# Exploring a nanobody interface with a Flavobacteriaceae protein

The target is a gliding motility-associated C-terminal domain-containing protein from Flavobacteriaceae. Its site combines hydrophobic strand residues with largely polar loops.

Target sequence: DNDGIPDYLDTDETVTIYNEFTPNGDGDNDTFYIEFIERYPNNNLEIYNRWGNLIYSKKGYDNTFKGVSNGRLNIDENSKLPVGTYFYVLDLGESGKEPLKGWLYINR

Starting nanobody sequence: QVQLQESGGGLVQAGGSLRLSCAASGSDVSLGAMTWYRQAPGKQREWVATMMPTGSIRYASSVEGRFTLSRDNAKNTVYLQMNSLKPEDTAVYYCNLSLLFRDYWGQGTQVTVSS

The two are predicted to dock like this:
């Protein structure tokens, strides 16, 4: 599907992943933003820390991750994730297509 | 240093089965995404299957239902069970471990499916 949008940002012609954000509540870059994710309502986003623990998961990701864990390892106000680098896997829900994966930098 | 070593390739008739292994040293296979790719002569490398650190698995449409990916953390090894093989599955199969910032690759194992 050619919708007239250049796909020069990477070899993935589906979404644009902005892999750094600053969830500090200032209204700028407060969420993990994935442009065009609304086109893939059956997506699944998983985010892991450096030890391989799942710290965030959302089916139907809609640009709402603000650096607050929803994994089983965090159960109180300490669920804000530390500044650092995390590993994401984004399955767009397209049958037979390779999940997108990479790193995500949370800065505050 | 992370090293990946594939094994289990060979010659098999169409309809047959093979089980490929990817054994890792220097890192745990569960710390990243473990992916199999394949490359037939004269073709670009093709994605086959990926296991996420949680153990969730996605397959390419051309192999779904025929190939099964599994992991044995105690042996630090990922397996690709390939059933109902077709001549189109002939390729060198490579395993890849994607971690933060780095991809590690094995040397490949040849799979040849005769008609």
């Amino acid at each position: 599907d050619n919708d007239g949008i250049p796909d020069y940002l990477d070899t993935d012609e589906t979404v644009t992943i902005y892999n750094e954000f600053t969830p500090n509540g200032d209204g700028d870059n407060d969420t993990f933003y994935i442009e065009f994710i609304e086109r893939y309502p059956n997506n699944n986003l998983e985010i892991y820390n450096r030890w391989g623990n799942l710290i965030y998961s959302k089916k139907g990701y809609d640009n709402t991750f603000k650096g607050v864990s929803n994994g089983r390892l965090n159960i109180d106000e300490n669920s804000k994730l530390p500044v650092g680098t995390y590993f994401y896997v984004l399955d767009l829900g397209e049958s037979g297509k390779e999940p997108l994966k990479g790193w995500l930098y949370i800065n505050r | 240093q992370v090293q990946l070593q594939e094994s289990g390739g060979g010659l098999v008739q169409a309809g047959g089965s093979l089980r490929l292994s990817c054994a890792a040293s220097g890192s745990d296979v569960s710390l990243g995404a473990m992916t199999w790719y394949r490359q037939a002569p004269g073709k670009q490398r093709e994605w086959v299957a990926t296991m996420m650190p949680t153990g969730s698995i996605r397959y390419a449409s051309s192999v779904e239902g025929r190939f099964t990916l599994s992991r044995d953390n105690a042996k630090n090894t990922v397996y690709l069970q390939m059933n109902s093989l077709k001549p189109e599955d002939t390729a060198v199969y490579y395993c890849n471990l994607s971690l933060l910032f780095r991809d590690y690759w094995g040397q490949g194992t040849q799979v040849t499916v005769s008609s």

The target's strands present Tyr48, Phe87, Val89 and Trp103 alongside charged Glu46, Asp91 and Lys101, while loops contribute Arg50 to Leu54 and Gly93 to Pro99. Numbering is sequential along each chain and follows no antibody scheme.

All structures and binding effects here are computed, not measured. Each design is built on, and compared with, the best so far, called the template.

## M52W

What happens when tryptophan replaces Met52 in CDR2?

The modelled interface deteriorates sharply. Methionine rests against the target's Val89, whereas the mutant cannot be placed reliably. The rigid indole may be too large for a space that suits a flexible chain.

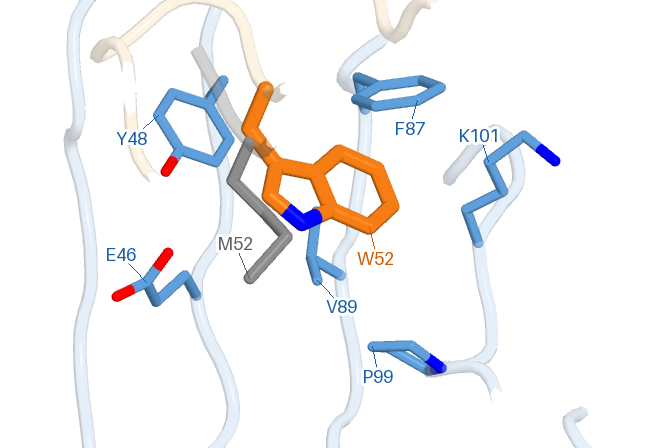
M52W, with the old side chain gray, the new one orange, and target residues including Phe87 and Val89 blue. In every panel, a dashed line is a polar contact in that particular model; the description keeps to bonds found in a majority of the models.

## P53M and S98Q

How does methionine at 53 in CDR2 fare together with glutamine at 98 in CDR3?

The predicted effect is negative. In the template, Pro53 meets the target's Tyr48, and Ser98 grazes the target's Phe87 and Lys101. This design has no dependable bound structure, and neither mutation can be blamed individually.

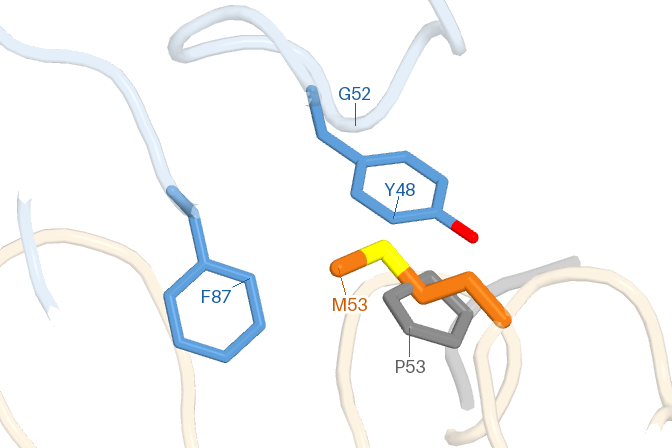
P53M with target residues Tyr48, Gly52 and Phe87.

## R58L and L99F

What follows from leucine at 58 in CDR2 plus phenylalanine at 99 in CDR3?

The modelled interface deteriorates greatly, leaving the nanobody's placement uncertain. The template's Arg58 forms a salt bridge with target Asp91 and a hydrogen bond to the backbone of target Glu94, while Leu99 only brushes target Phe87. Leucine can make neither polar bond, a plausible cause, although L99F may contribute.

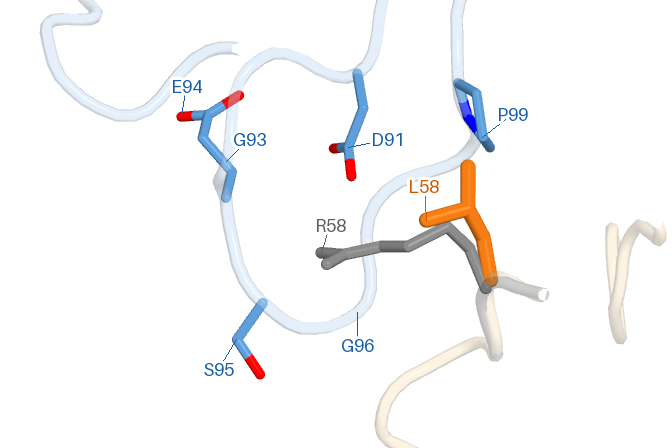
R58L laid onto the template's pose, with target Asp91, Glu94 and Pro99.

## R58K

What if position 58 keeps its charge but becomes lysine?

The predicted effect is positive, and this design becomes the template. Lys58 preserves arginine's links to the target's Asp91, Glu94 and Pro99, and adds packing against target Lys97 and a hydrogen bond to its backbone. The slimmer cation may fit this loop more comfortably.

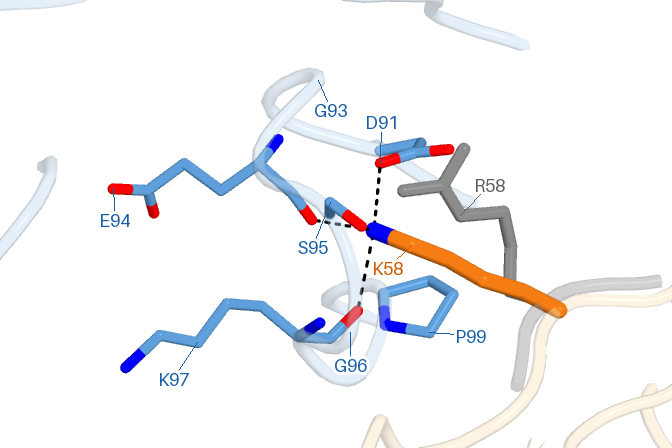
R58K with target Asp91, Glu94, Lys97 and Pro99.

## F101M

Does exchanging Phe101 in CDR3 for methionine matter?

The predicted effect is neutral, so the template stays. Met101 keeps the contact with target Thr85 and reaches target Trp103. Possibly offsetting this, the binder's Lys58 and Leu100 lose their packing against target Lys97 and Phe87, respectively.

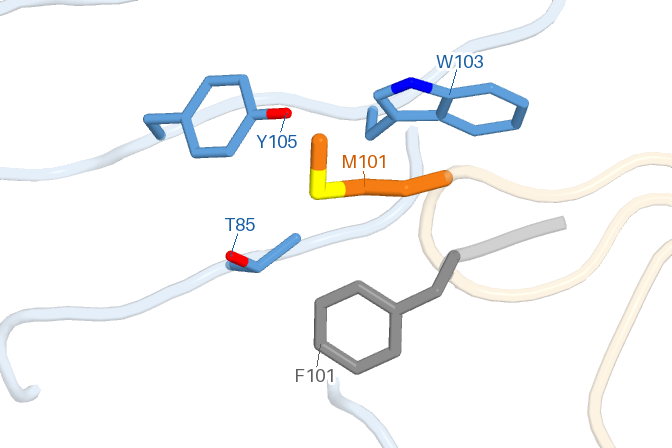
F101M with target Thr85, Trp103 and Tyr105.

## T54S

What does trimming Thr54 in CDR2 to serine do?

The modelled interface holds about level, and threonine is retained. Serine still lies against target Tyr48 and adds a hydrogen bond to it, while the binder's Lys58 stops packing against target Lys97. An extra hydrogen bond need not bring a net gain.

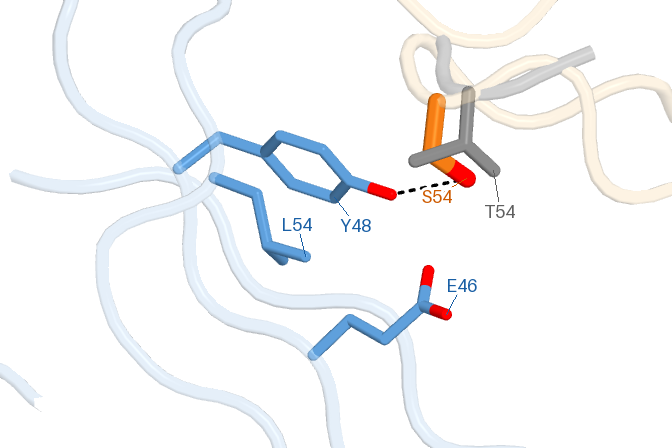
T54S with target Glu46, Tyr48 and Leu54.

## A33Y

How does tyrosine compare with Ala33 in CDR1?

Its predicted effect is negative. Alanine touches the target's Phe87 and Lys101, whereas tyrosine touches Phe87 and Val89. The binder's Lys58, Ser98 and Leu100 also lose some packing, suggesting that the ring shifts the nanobody on the site.

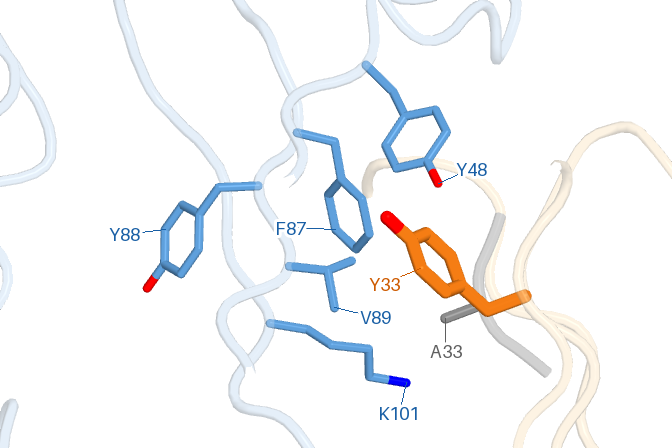
A33Y with target Phe87, Val89 and Lys101.

## F101S

What happens when Phe101 shrinks to a polar serine?

The modelled interface is about as good as before, and the template stands. Ser101 contacts the target's Trp103 instead of Thr85. The binder's Ser98 gains a hydrogen bond to target Lys101, while its Lys58 loses packing against target Lys97. The aromatic ring appears dispensable.

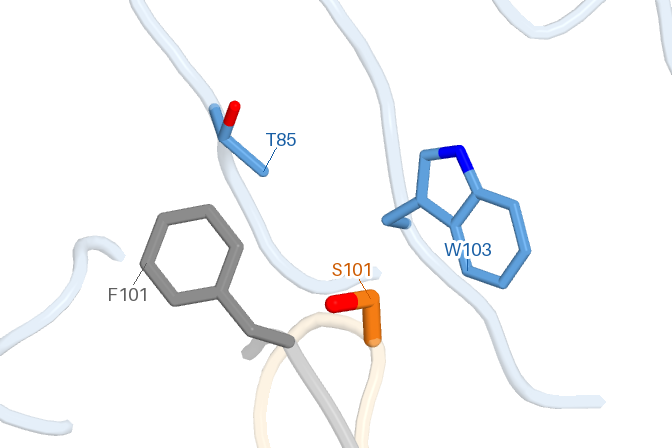
F101S with target Thr85 and Trp103.

## L100E and F101L

How does CDR3 respond to glutamate at 100 and leucine at 101?

The predicted effect is strongly negative, and no trustworthy complex emerges. In the starting design, Leu100 nestles against the target's Arg50, Thr85, Tyr86 and Phe87, and Phe101 touches that same Thr85. Since position 101 tolerates methionine and serine, charge at 100 is the likelier cause, though this pair cannot establish it.

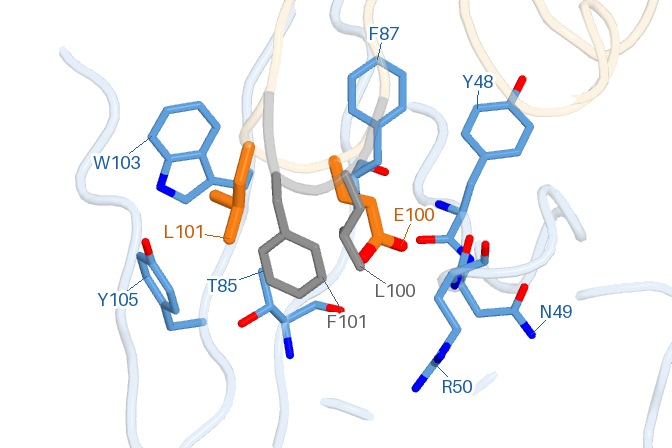
L100E and F101L laid onto the template's pose, with target Arg50, Thr85, Phe87 and Trp103.

## S98T

What does threonine's extra methyl group do at position 98?

The predicted effect is negligible, so serine stays. Both residues contact the target's Phe87 and Lys101. Threonine adds a hydrogen bond to that lysine, without evident benefit.

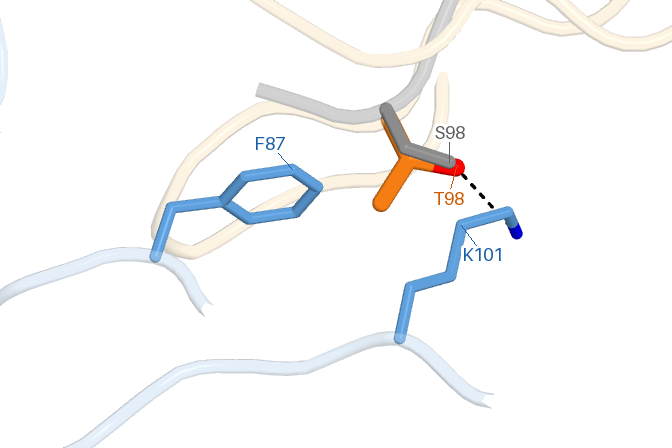
S98T with target Phe87 and Lys101.

## L31I and K58M

What comes of combining isoleucine at 31 in CDR1 with methionine at 58?

The modelled interface deteriorates severely, with no reliable binding arrangement. The template's Leu31 leans on target Trp51, a contact that altered branching could disturb. Methionine resembles lysine in length but cannot form the salt bridge to target Asp91. This echoes the design containing R58L, although neither isolates the loss of charge.

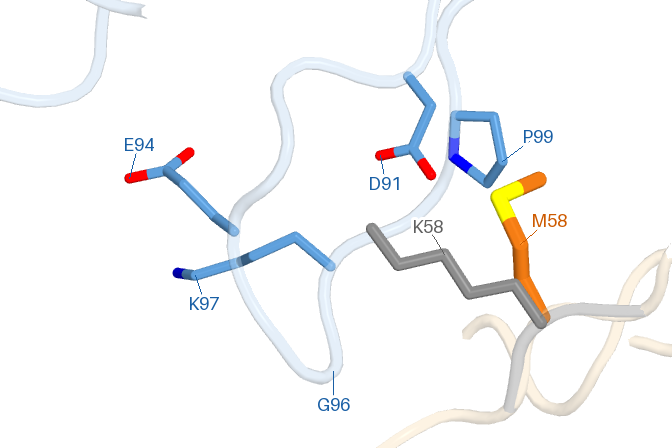
K58M laid onto the template's pose, with target Asp91, Glu94 and Lys97.

## A33L

How does leucine fare in place of Ala33?

The modelled interface improves, and A33L joins R58K in the template. Leucine keeps alanine's contact with the target's Lys101 and trades Phe87 for Val89. Elsewhere, the binder's Thr54 gains packing against target Leu54, and its Ser98 hydrogen-bonds to target Lys101. Leucine seems to fill hydrophobic space that alanine leaves open, without the disruption of tyrosine's larger ring.

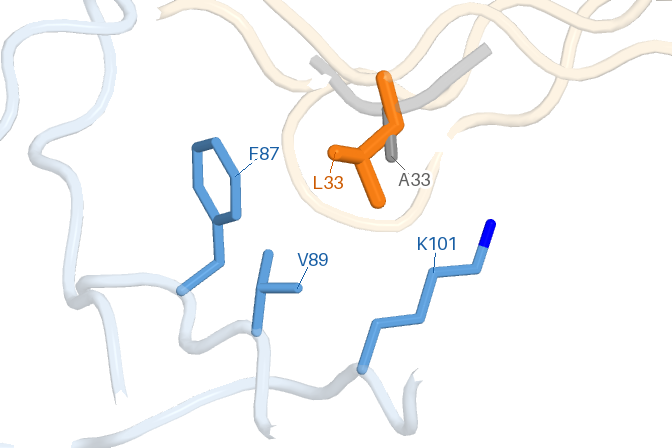
A33L with target Phe87, Val89 and Lys101.

## S98T alongside Leu33

Does threonine at 98 behave differently now that the binder carries Leu33?

Again the predicted effect is neutral, and serine remains. Threonine preserves serine's packing and hydrogen bond with target Lys101 and also touches target Phe87, which apparently adds little.

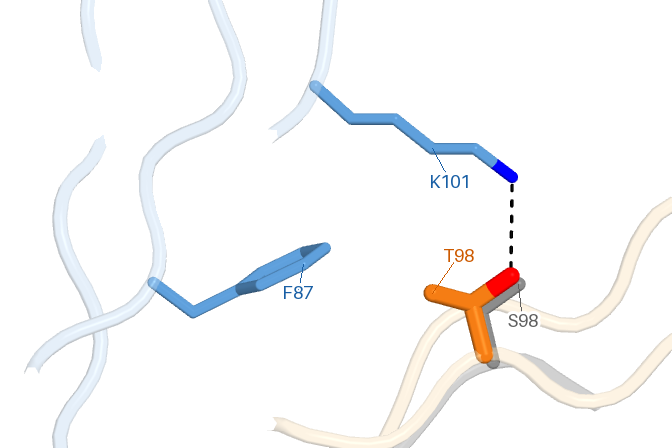
S98T beside the target's Phe87 and Lys101.

## L100D

What happens when Leu100 alone becomes aspartate?

The predicted effect is strongly negative. In this template, leucine sits against the target's Arg50, Phe87 and Trp103, while the mutant finds no convincing position. Despite the nearby arginine, a short carboxylate probably sacrifices hydrophobic packing and is costly to remove from water.

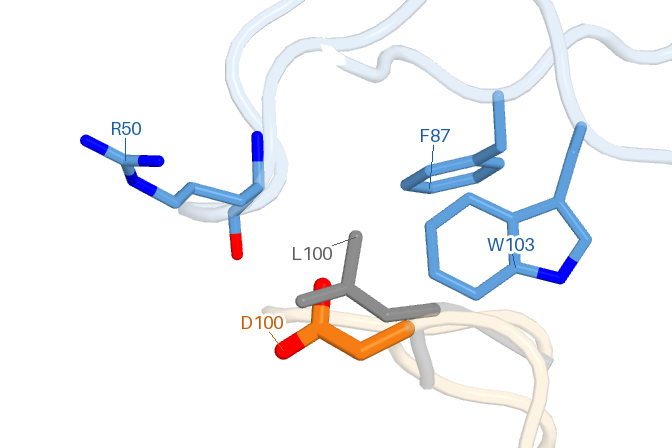
L100D laid onto the template's pose, with target Arg50, Phe87 and Trp103.

## P53K and Y59L

What do lysine at 53 and leucine at 59 do together in CDR2?

The modelled interface improves, and both mutations enter the template. Lys53 keeps proline's packing against target Tyr48 and hydrogen-bonds to the backbone of target Gly52, while its own backbone bonds to target Glu46 and Tyr48. The gain comes despite the like charge of target Arg72 nearby. Leu59, like the tyrosine before it, only skims target Gly96.

The binder's Thr50 now meets target Pro99, and its Met52 reaches target Glu46 and Asp91. Meanwhile its Leu31, Trp47 and Thr54 lose packing against target Trp51, Pro99 and Tyr48, respectively. Replacing proline frees a backbone amide and may let the loop resettle. However, P53M also removes proline in a design that fares worse, and neither mutation here is tested alone, so the credit stays with the pair.

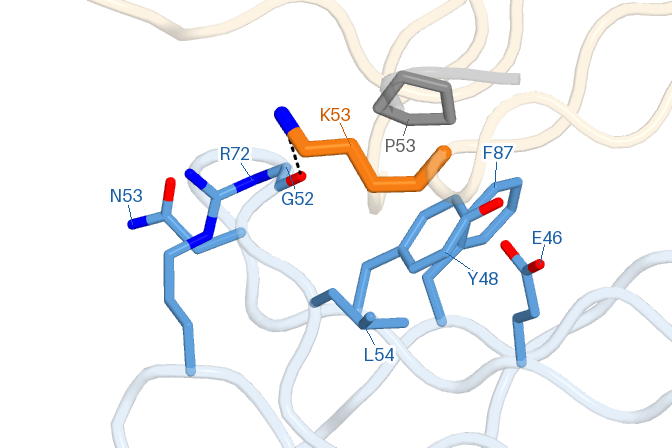
P53K with target Glu46, Tyr48, Gly52 and Arg72.

## S98K

What results from lysine in place of Ser98?

The modelled interface deteriorates drastically, and the bound geometry becomes uncertain. Serine fits against target Phe87 and hydrogen-bonds to target Lys101. A long cation would probably crowd the former and repel the latter.

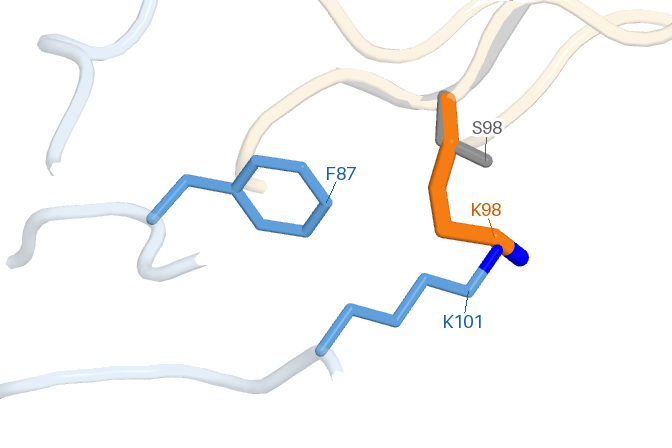
S98K laid onto the template's pose, with target Phe87 and Lys101.

## The resulting design and what the target favors

The best design carries A33L, P53K, R58K and Y59L, and its confidently modelled interface is greatly improved over the start.

Final sequence: QVQLQESGGGLVQAGGSLRLSCAASGSDVSLGLMTWYRQAPGKQREWVATMMKTGSIKLASSVEGRFTLSRDNAKNTVYLQMNSLKPEDTAVYYCNLSLLFRDYWGQGTQVTVSS

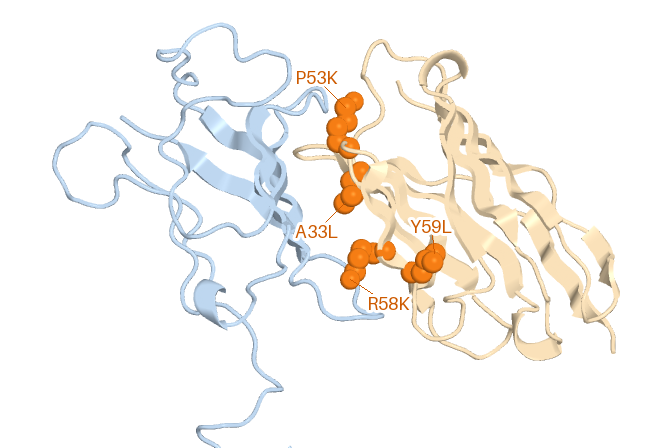
The whole final complex, with the target pale blue, the binder pale orange and the mutated side chains as orange spheres.

The predictions favor medium-sized hydrophobic side chains over the target's strands: binder Leu33 against Phe87 and Val89, binder Met52 against Val89, and binder Leu100 against Phe87 and Trp103. They favor a cation at 58, preferably lysine, for target Asp91, and a small hydroxyl-bearing residue at 98 for target Lys101. The binder's Lys53, paired with Leu59, suits the region around target Glu46 and Tyr48. Its Tyr37, Trp47 and Asp103 also make contacts, but their importance is untested.

Binder position 101 is permissive, and 54 accepts serine or threonine. The predictions argue against bulky aromatics at 33 or 52, an acid at 100, lysine at 98 and, less certainly, an uncharged residue at 58.